# Editing a minibinder against a Roadblock/LAMTOR2 domain protein

The target is a Roadblock/LAMTOR2 domain-containing protein from unclassified Nitrososphaerota.

Target sequence: MTDDKVTISRVQRHLTCPQVTMVIDKQGSIIECQITESIGKIIDLSELTYIAKLVSLRYDVAQFHAILDGLQMTINIFKHVLTLTTFLNDGKLLIVIVPKNVNLFDLINAGEDVIGIEAFPPNRLAEK

Starting binder: DSLSAEDIASDIRQAFLQELKAFSIELAIASEASRRSSRRSRRSSRRARRHARRLARRAMAVLREMRENGKISEEEYEELMEALEGIL

Folding the sequences together gives this model.
Amino acid sequence: MTDDKVTISRVQRHLTCPQVTMVIDKQGSIIECQITESIGKIIDLSELTYIAKLVSLRYDVAQFHAILDGLQMTINIFKHVLTLTTFLNDGKLLIVIVPKNVNLFDLINAGEDVIGIEAFPPNRLAEK
Amino acid sequence: DSLSAEDIASDIRQAFLQELKAFSIELAIASEASRRSSRRSRRSSRRARRHARRLARRAMAVLREMRENGKISEEEYEELMEALEGIL
Repeated sequence: MTDDKVTISRVQRHLTCPQVTMVIDKQGSIIECQITESIGKIIDLSELTYIAKLVSLRYDVAQFHAILDGLQMTINIFKHVLTLTTFLNDGKLLIVIVPKNVNLFDLINAGEDVIGIEAFPPNRLAEK
Repeated sequence: DSLSAEDIASDIRQAFLQELKAFSIELAIASEASRRSSRRSRRSSRRARRHARRLARRAMAVLREMRENGKISEEEYEELMEALEGIL
């Protein structure tokens, strides 16, 4: 099982709703994507590609701009959806799109679970 | 009262446009912050402006693809291109 598939499965443990959950590389290419079948029937996949490219550009700005240094996640609230975008290792990004009726705390917890796997503190065992 | 896949798809398209608008605002903020600090370092200000222009050009390329594929209205395209051109 690839690391990116593990990342997506961790999100799905928190969120059982219809969703788009995808991992994007630093060039904005979709590496791994899981789309609920009902959503996949009506979404033009080219639109997801455009979203991925623009989100990757936005985070590129955040990495080089002093007032945005240290950004870990962004949550956007729209009329019908919530989105989560979070920074992964090696410049990859996780994008999660869910219906607005999803508990916002569950969305945040999904993002925090993913970040915690990838943001381990310095080796605690060195003190043994 | 229940959410449909069509409502979700509509909001995903709107998320795309809102991300582009947020991108333009973030670039404008970065440009202003770089300008305010330029009394101390002209080299740092030039680097930040080149980076913002590079990112604006990448976003403009995405907008051109969207227009070619019918994914954005002519009015939306013109508004966003004007904003990005102001960063160049």

All structures and effects on binding described here were predicted by computer, not measured in a laboratory.

## The target's Y50 patch and K79 loop

Round 1 made F16M/L27V in the binder's first helix. F16 had rested against the target's Y50, I51 and L54, while L27 only grazed target V61. The pair was predicted to improve binding and became the template, the best design so far and the basis for further edits. M16 lay along target E47, Y50 and I51, and V27 settled against V61. A flexible methionine may suit this patch better than a rigid ring, though either edit could have been responsible.

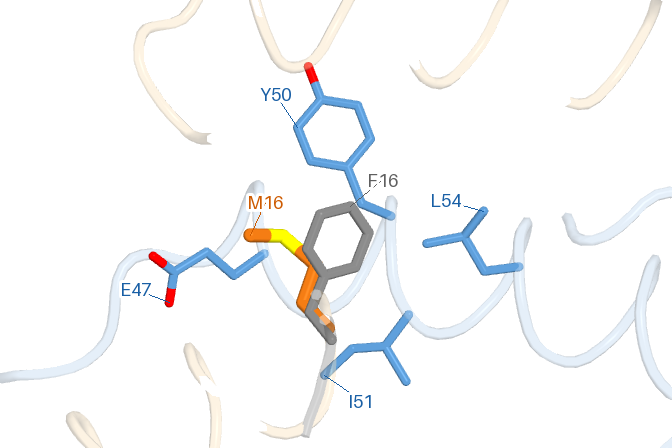
F16M beside target E47, Y50, I51 and L54, with the old side chain gray, the new one orange and target residues blue. Each close-up shows one of several predicted models, with close polar atoms joined by dashes; the text counts only contacts that most of the models share.

Round 2 introduced L3P/D11P. L3 had touched target H80, P99 and K100, and D11 had hydrogen-bonded to the target backbone from K79 to V81. The predicted loss was large, and the binder could no longer be placed reliably. Proline cannot make aspartate's hydrogen bonds and tends to break helices, so D11P was the likelier cause.

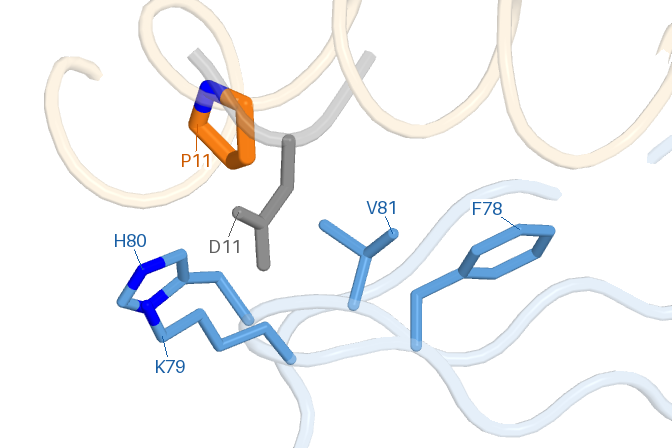
D11P beside target F78, K79, H80 and V81.

Round 3 tried A59L/K71R. A59, in the second helix, had brushed target L57, and the loop residue K71 had touched target Y50 and formed a salt bridge with D44. The variant scored below the template. Its pose was too uncertain for the contacts to explain why.

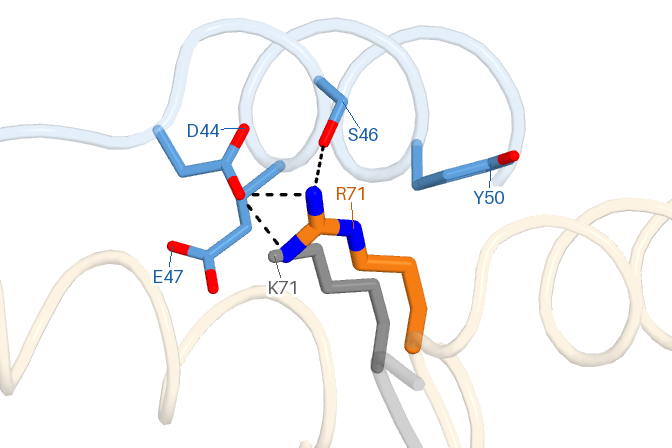
K71R beside target D44, S46, E47 and Y50.

In round 4, A15V/N69D changed an alanine touching target F78 and an asparagine hydrogen-bonded to target Y50. This brought a predicted gain, and both edits entered the template. V15 reached target I51 and T83 as well as F78, probably filling space that alanine had left empty. D69 kept the hydrogen bond and also leaned against Y50.

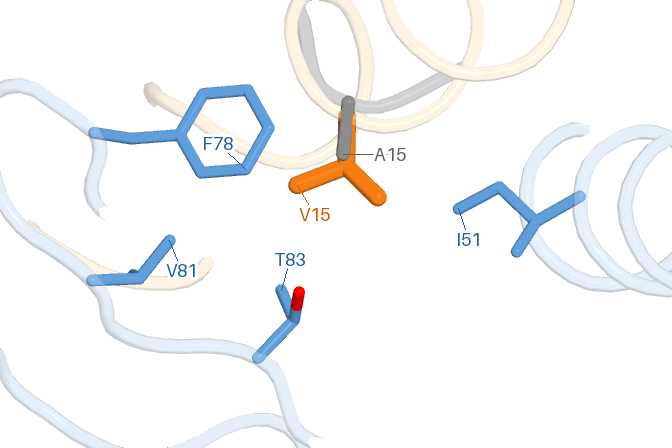
A15V among target I51, F78, V81 and T83.

## The target's D60 edge and the binder's first helix

Round 5 combined A33V/L55E. A33 had scarcely reached target H65, whereas L55 had covered target D60, V61 and F64. The edits were predicted to impair binding. V33 found no lasting contact, and E55 lost F64 and put its negative charge near D60, where repulsion was a plausible cost.

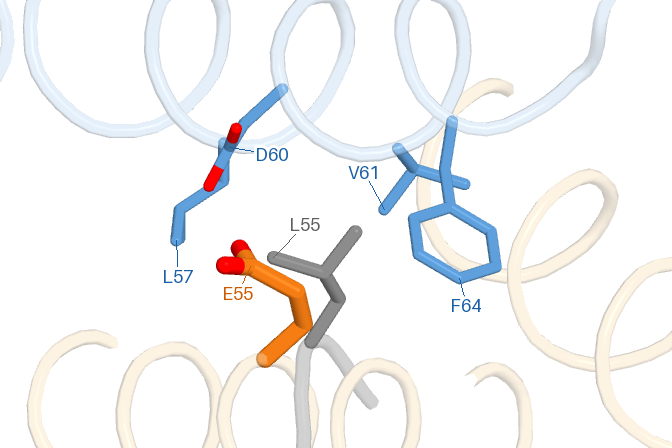
L55E beside target L57, D60, V61 and F64.

Round 6 made M16N/F23W, replacing the methionine on the target's Y50 patch and a phenylalanine lying against target L57, R58 and V61. The result scored far below the template. Each new side chain hydrogen-bonded to the target backbone, N16 at I51 and W23 at L57, but binder V15 lost touch with target T83. The new bonds may not have repaid the cost of burying a polar amide among hydrophobic residues.

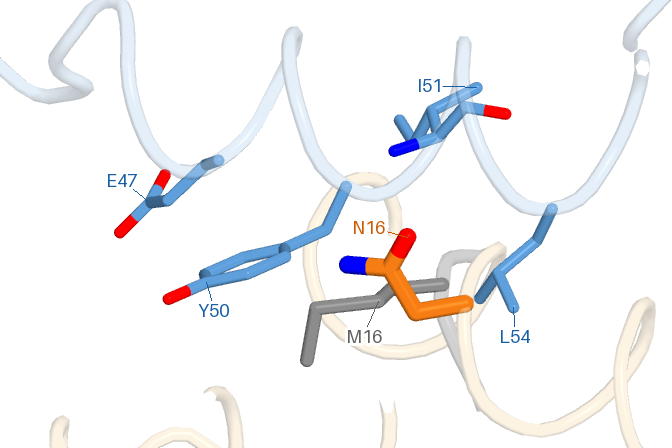
M16N beside target E47, Y50, I51 and L54.

Round 7 tested V15A/R58H. V15 had sat among target I51, F78 and T83, and the binder's R58 had touched target L57 and paired with D60. A predicted loss followed. A15 retained only F78, and H58 kept L57 without the salt bridge. Both hydrophobic filling and charge pairing had been reduced, so either could account for it.

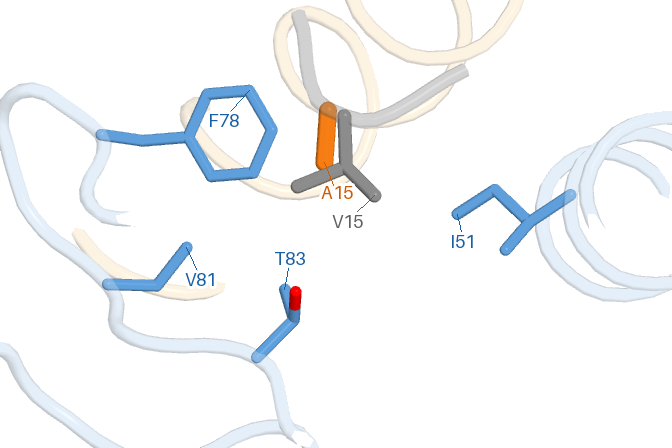
V15A among target I51, F78, V81 and T83.

Round 8, A48D/H51F, altered two second-helix residues that touched target F64. Predicted binding was essentially unchanged, and the template stayed. Both replacements still met F64, suggesting that this edge accepted quite different side chains.

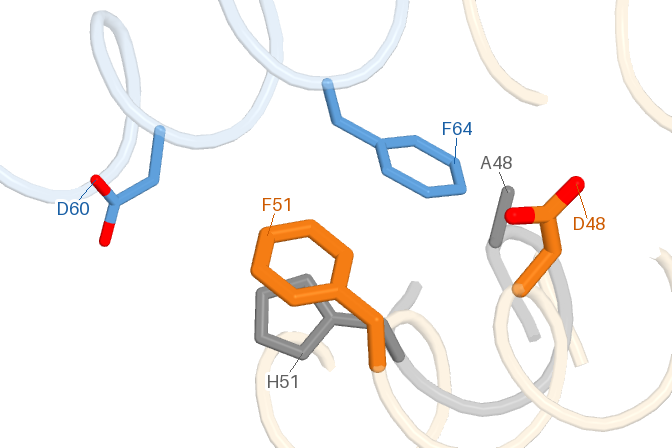
H51F and A48D near target D60 and F64, with the old binder laid onto the new pose.

Round 9 brought A5M/V62I. A5 had contacted target S38 and I39, and V62 had contacted target K53 and L54. The variant scored level with the template and was not kept. M5 exchanged I39 for I42 and I62 added L57, while binder I8 slipped off target I39, so the extra bulk seemed mostly to redistribute contacts.

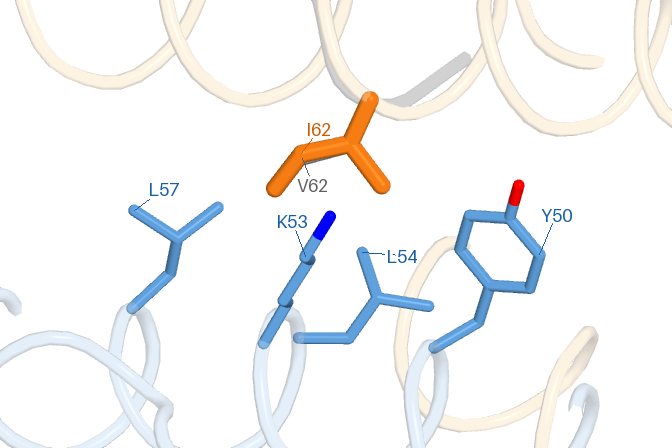
V62I beside target Y50, K53, L54 and L57.

## Around the target's N76, F64 and I97

Round 10 made the neighboring edits Q18Y/E19N. Q18 had touched target F78, while E19 had lain against target L54 and V55 and formed a salt bridge with the target's R58. Together they were predicted to improve binding, giving a new template. Y18 lay against F78 and N76 and hydrogen-bonded to the latter, and N19 replaced the salt bridge with a hydrogen bond. Tyrosine's ring and hydroxyl plausibly suited this mixed aromatic and polar surface, although its effect was not isolated.

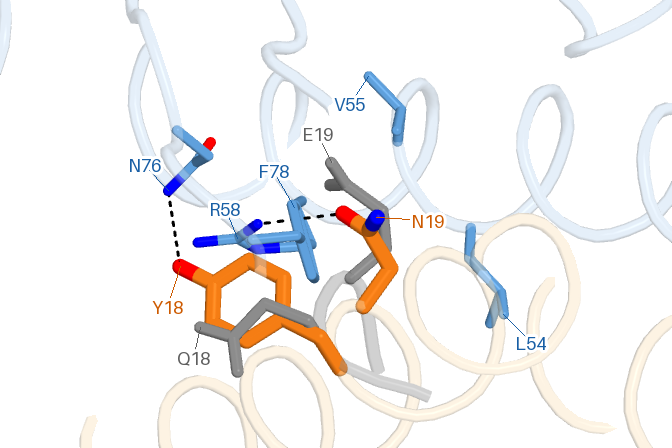
E19N and Q18Y beside target L54, V55, R58, N76 and F78.

Round 11 tried H51I/A59I. H51 had touched target F64 and hydrogen-bonded to D60, and A59 had rested on target L57. There was no clear predicted change, so neither edit was retained. The binder's I51 kept F64 without the hydrogen bond, and I59 only skimmed L57. That bond was apparently dispensable.

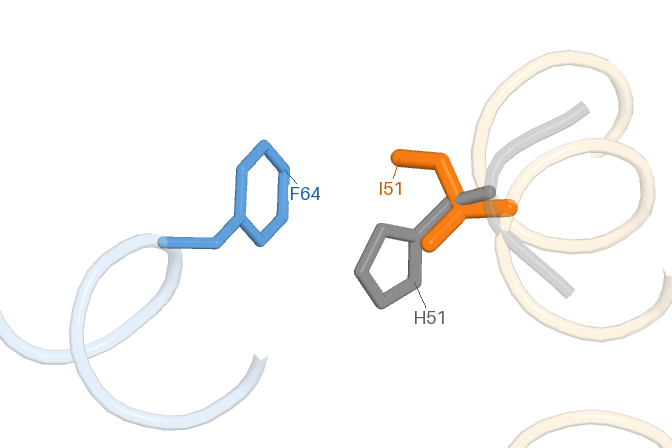
H51I beside target F64, with the old binder laid onto the new pose.

Round 12 introduced I12D/Q14L. I12 had nestled against target L48 and I97, while Q14 had just brushed target F78. Binding was predicted to be severely impaired, and no trustworthy pose emerged. Putting a carboxylate into a hydrophobic site was the likelier cause, given how peripheral Q14 had been.

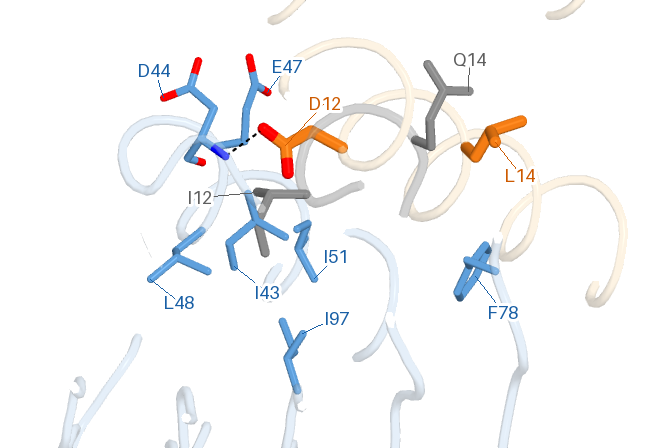
I12D and Q14L near target I43, D44, E47, L48, I51, F78 and I97.

Round 13 paired I8L/E65D. I8 had contacted target P18, I39, V81, V98 and P99, and E65 had touched target Y50 and formed a salt bridge with K53. The design scored about even with the template, which remained in place. L8 held only I39, and D65 kept Y50 but lost the bridge. The contacts did not explain why this cost so little.

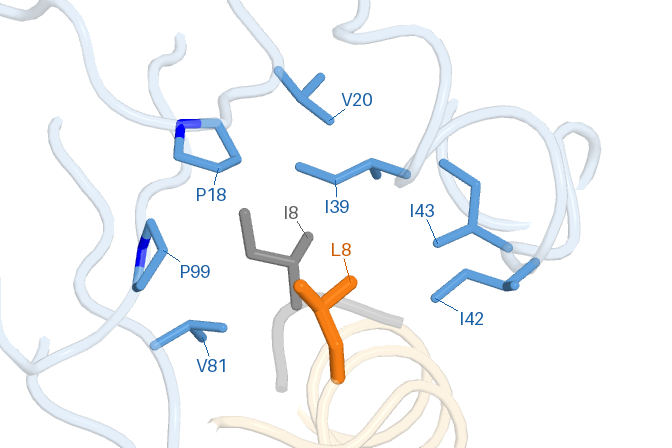
I8L among target P18, V20, I39, I42, I43, V81 and P99.

## The target's central helix, from E47 to R58

Round 14 made M16S/A59V, where M16 had spanned target E47, Y50 and I51 and A59 had met target L57. The predicted loss was large. S16 hardly reached the patch, and V59 only grazed L57. Since a similar branched residue at 59 had been tolerated in round 11, the short, polar serine was the likelier problem.

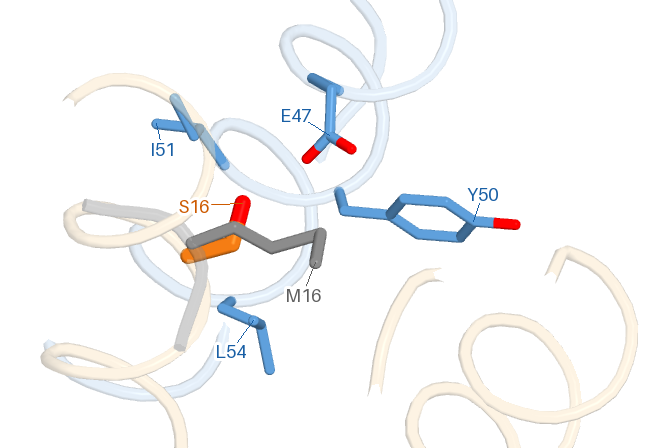
M16S beside target E47, Y50, I51 and L54.

Round 15 tested F23E/K71H. F23 had lain on target L57 and R58, and K71 had formed salt bridges with target D44 and E47. This scored far below the template. E23 kept L57 and hydrogen-bonded to the backbone of R58, while H71 bonded to target S46 but lost both bridges. Removing hydrophobic cover, removing the positive charge, or both could explain the loss.

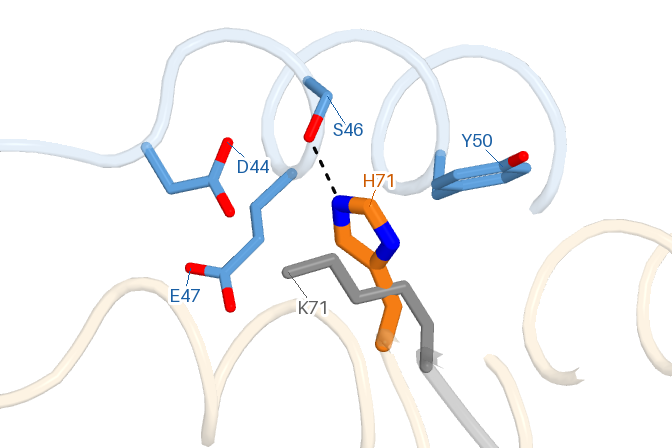
K71H beside target D44, S46, E47 and Y50.

Round 16, F23M/E26D, changed the same phenylalanine and a glutamate paired with the target's R58. Predicted binding held steady, and the template was unchanged. M23 touched target L54, L57 and R58, and D26 preserved the salt bridge. A hydrophobic chain seemed sufficient at 23, even without a ring.

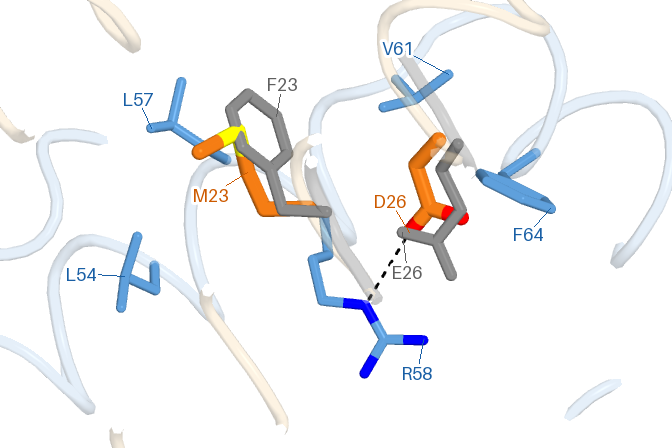
F23M and E26D beside target L54, L57, R58, V61 and F64.

Round 17 combined A22Y/R47L. A22 had touched the target's R58, and the binder's R47 had skimmed target F64. The pair was predicted to impair binding. Y22 still met only R58, and L47 made no persistent contact, which left the loss without a clear explanation.

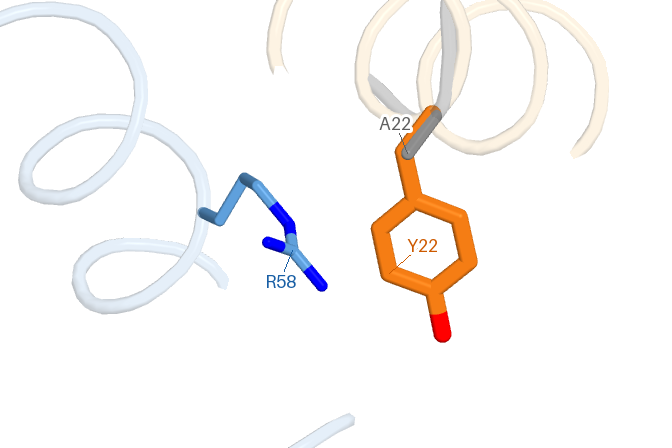
A22Y beside target R58.

Round 18 made M16W/A59W, replacing the methionine against target E47, Y50 and I51 and the alanine against target L57. A large predicted loss resulted. Both tryptophans reached target L54, and W59 also met the target's R58, but binder N19 lost L54. The bulky rings may have crowded the interface despite touching more of it.

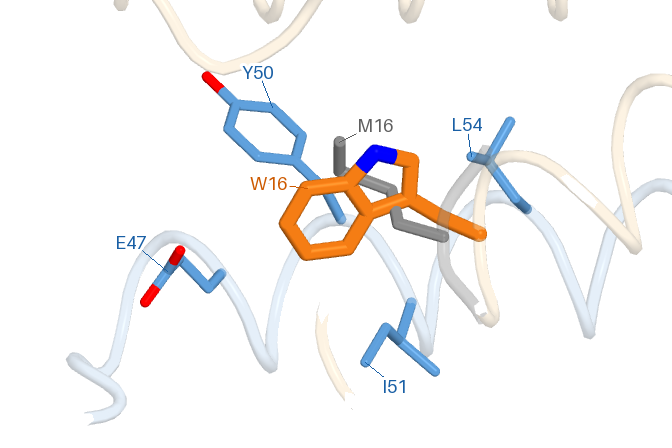
M16W beside target E47, Y50, I51 and L54.

## The whole interface

The best design was the template from round 10, carrying A15V/F16M/Q18Y/E19N/L27V/N69D. It scored far above the starting binder and had a confidently predicted interface.

Final binder: DSLSAEDIASDIRQVMLYNLKAFSIEVAIASEASRRSSRRSRRSSRRARRHARRLARRAMAVLREMREDGKISEEEYEELMEALEGIL

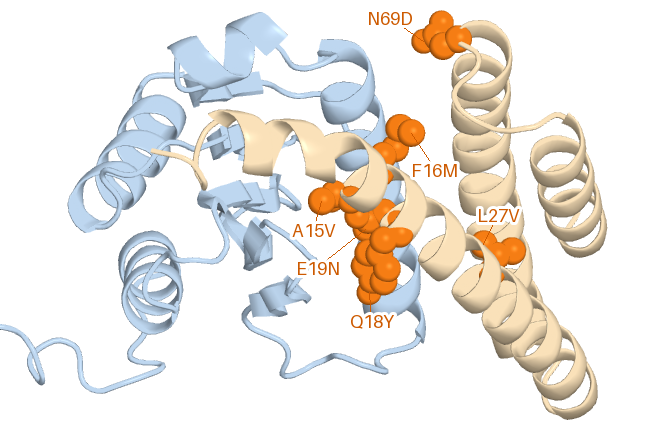
The final complex, with the target pale blue, the binder pale orange and the side chains that differ from the start as orange spheres.

The predictions favored a hydrophobic stripe along the binder's first helix: I12 against target L48 and I97, V15 against I51 and F78, and M16 against Y50 and I51. Methionine featured in the best design, while variants with asparagine, serine or tryptophan at 16 all fared far worse. Position 23 accepted phenylalanine or methionine, and Y18 suited the target's N76 and F78.

Around that stripe, the favored designs kept D11 on the target's K79 to V81 backbone, an acid at 26 facing the target's R58, and D69 on Y50. They also met the target's acids with positive charges, binder R58 at D60 and K71 at D44 and E47. Positions 5, 48, 51 and 62 tolerated the changes tried.

Because edits came in pairs, these assignments remain inferences. The predictions argued against proline within the first helix, an acid at 12, 23 or 55, and tryptophans that may crowd the target's central helix.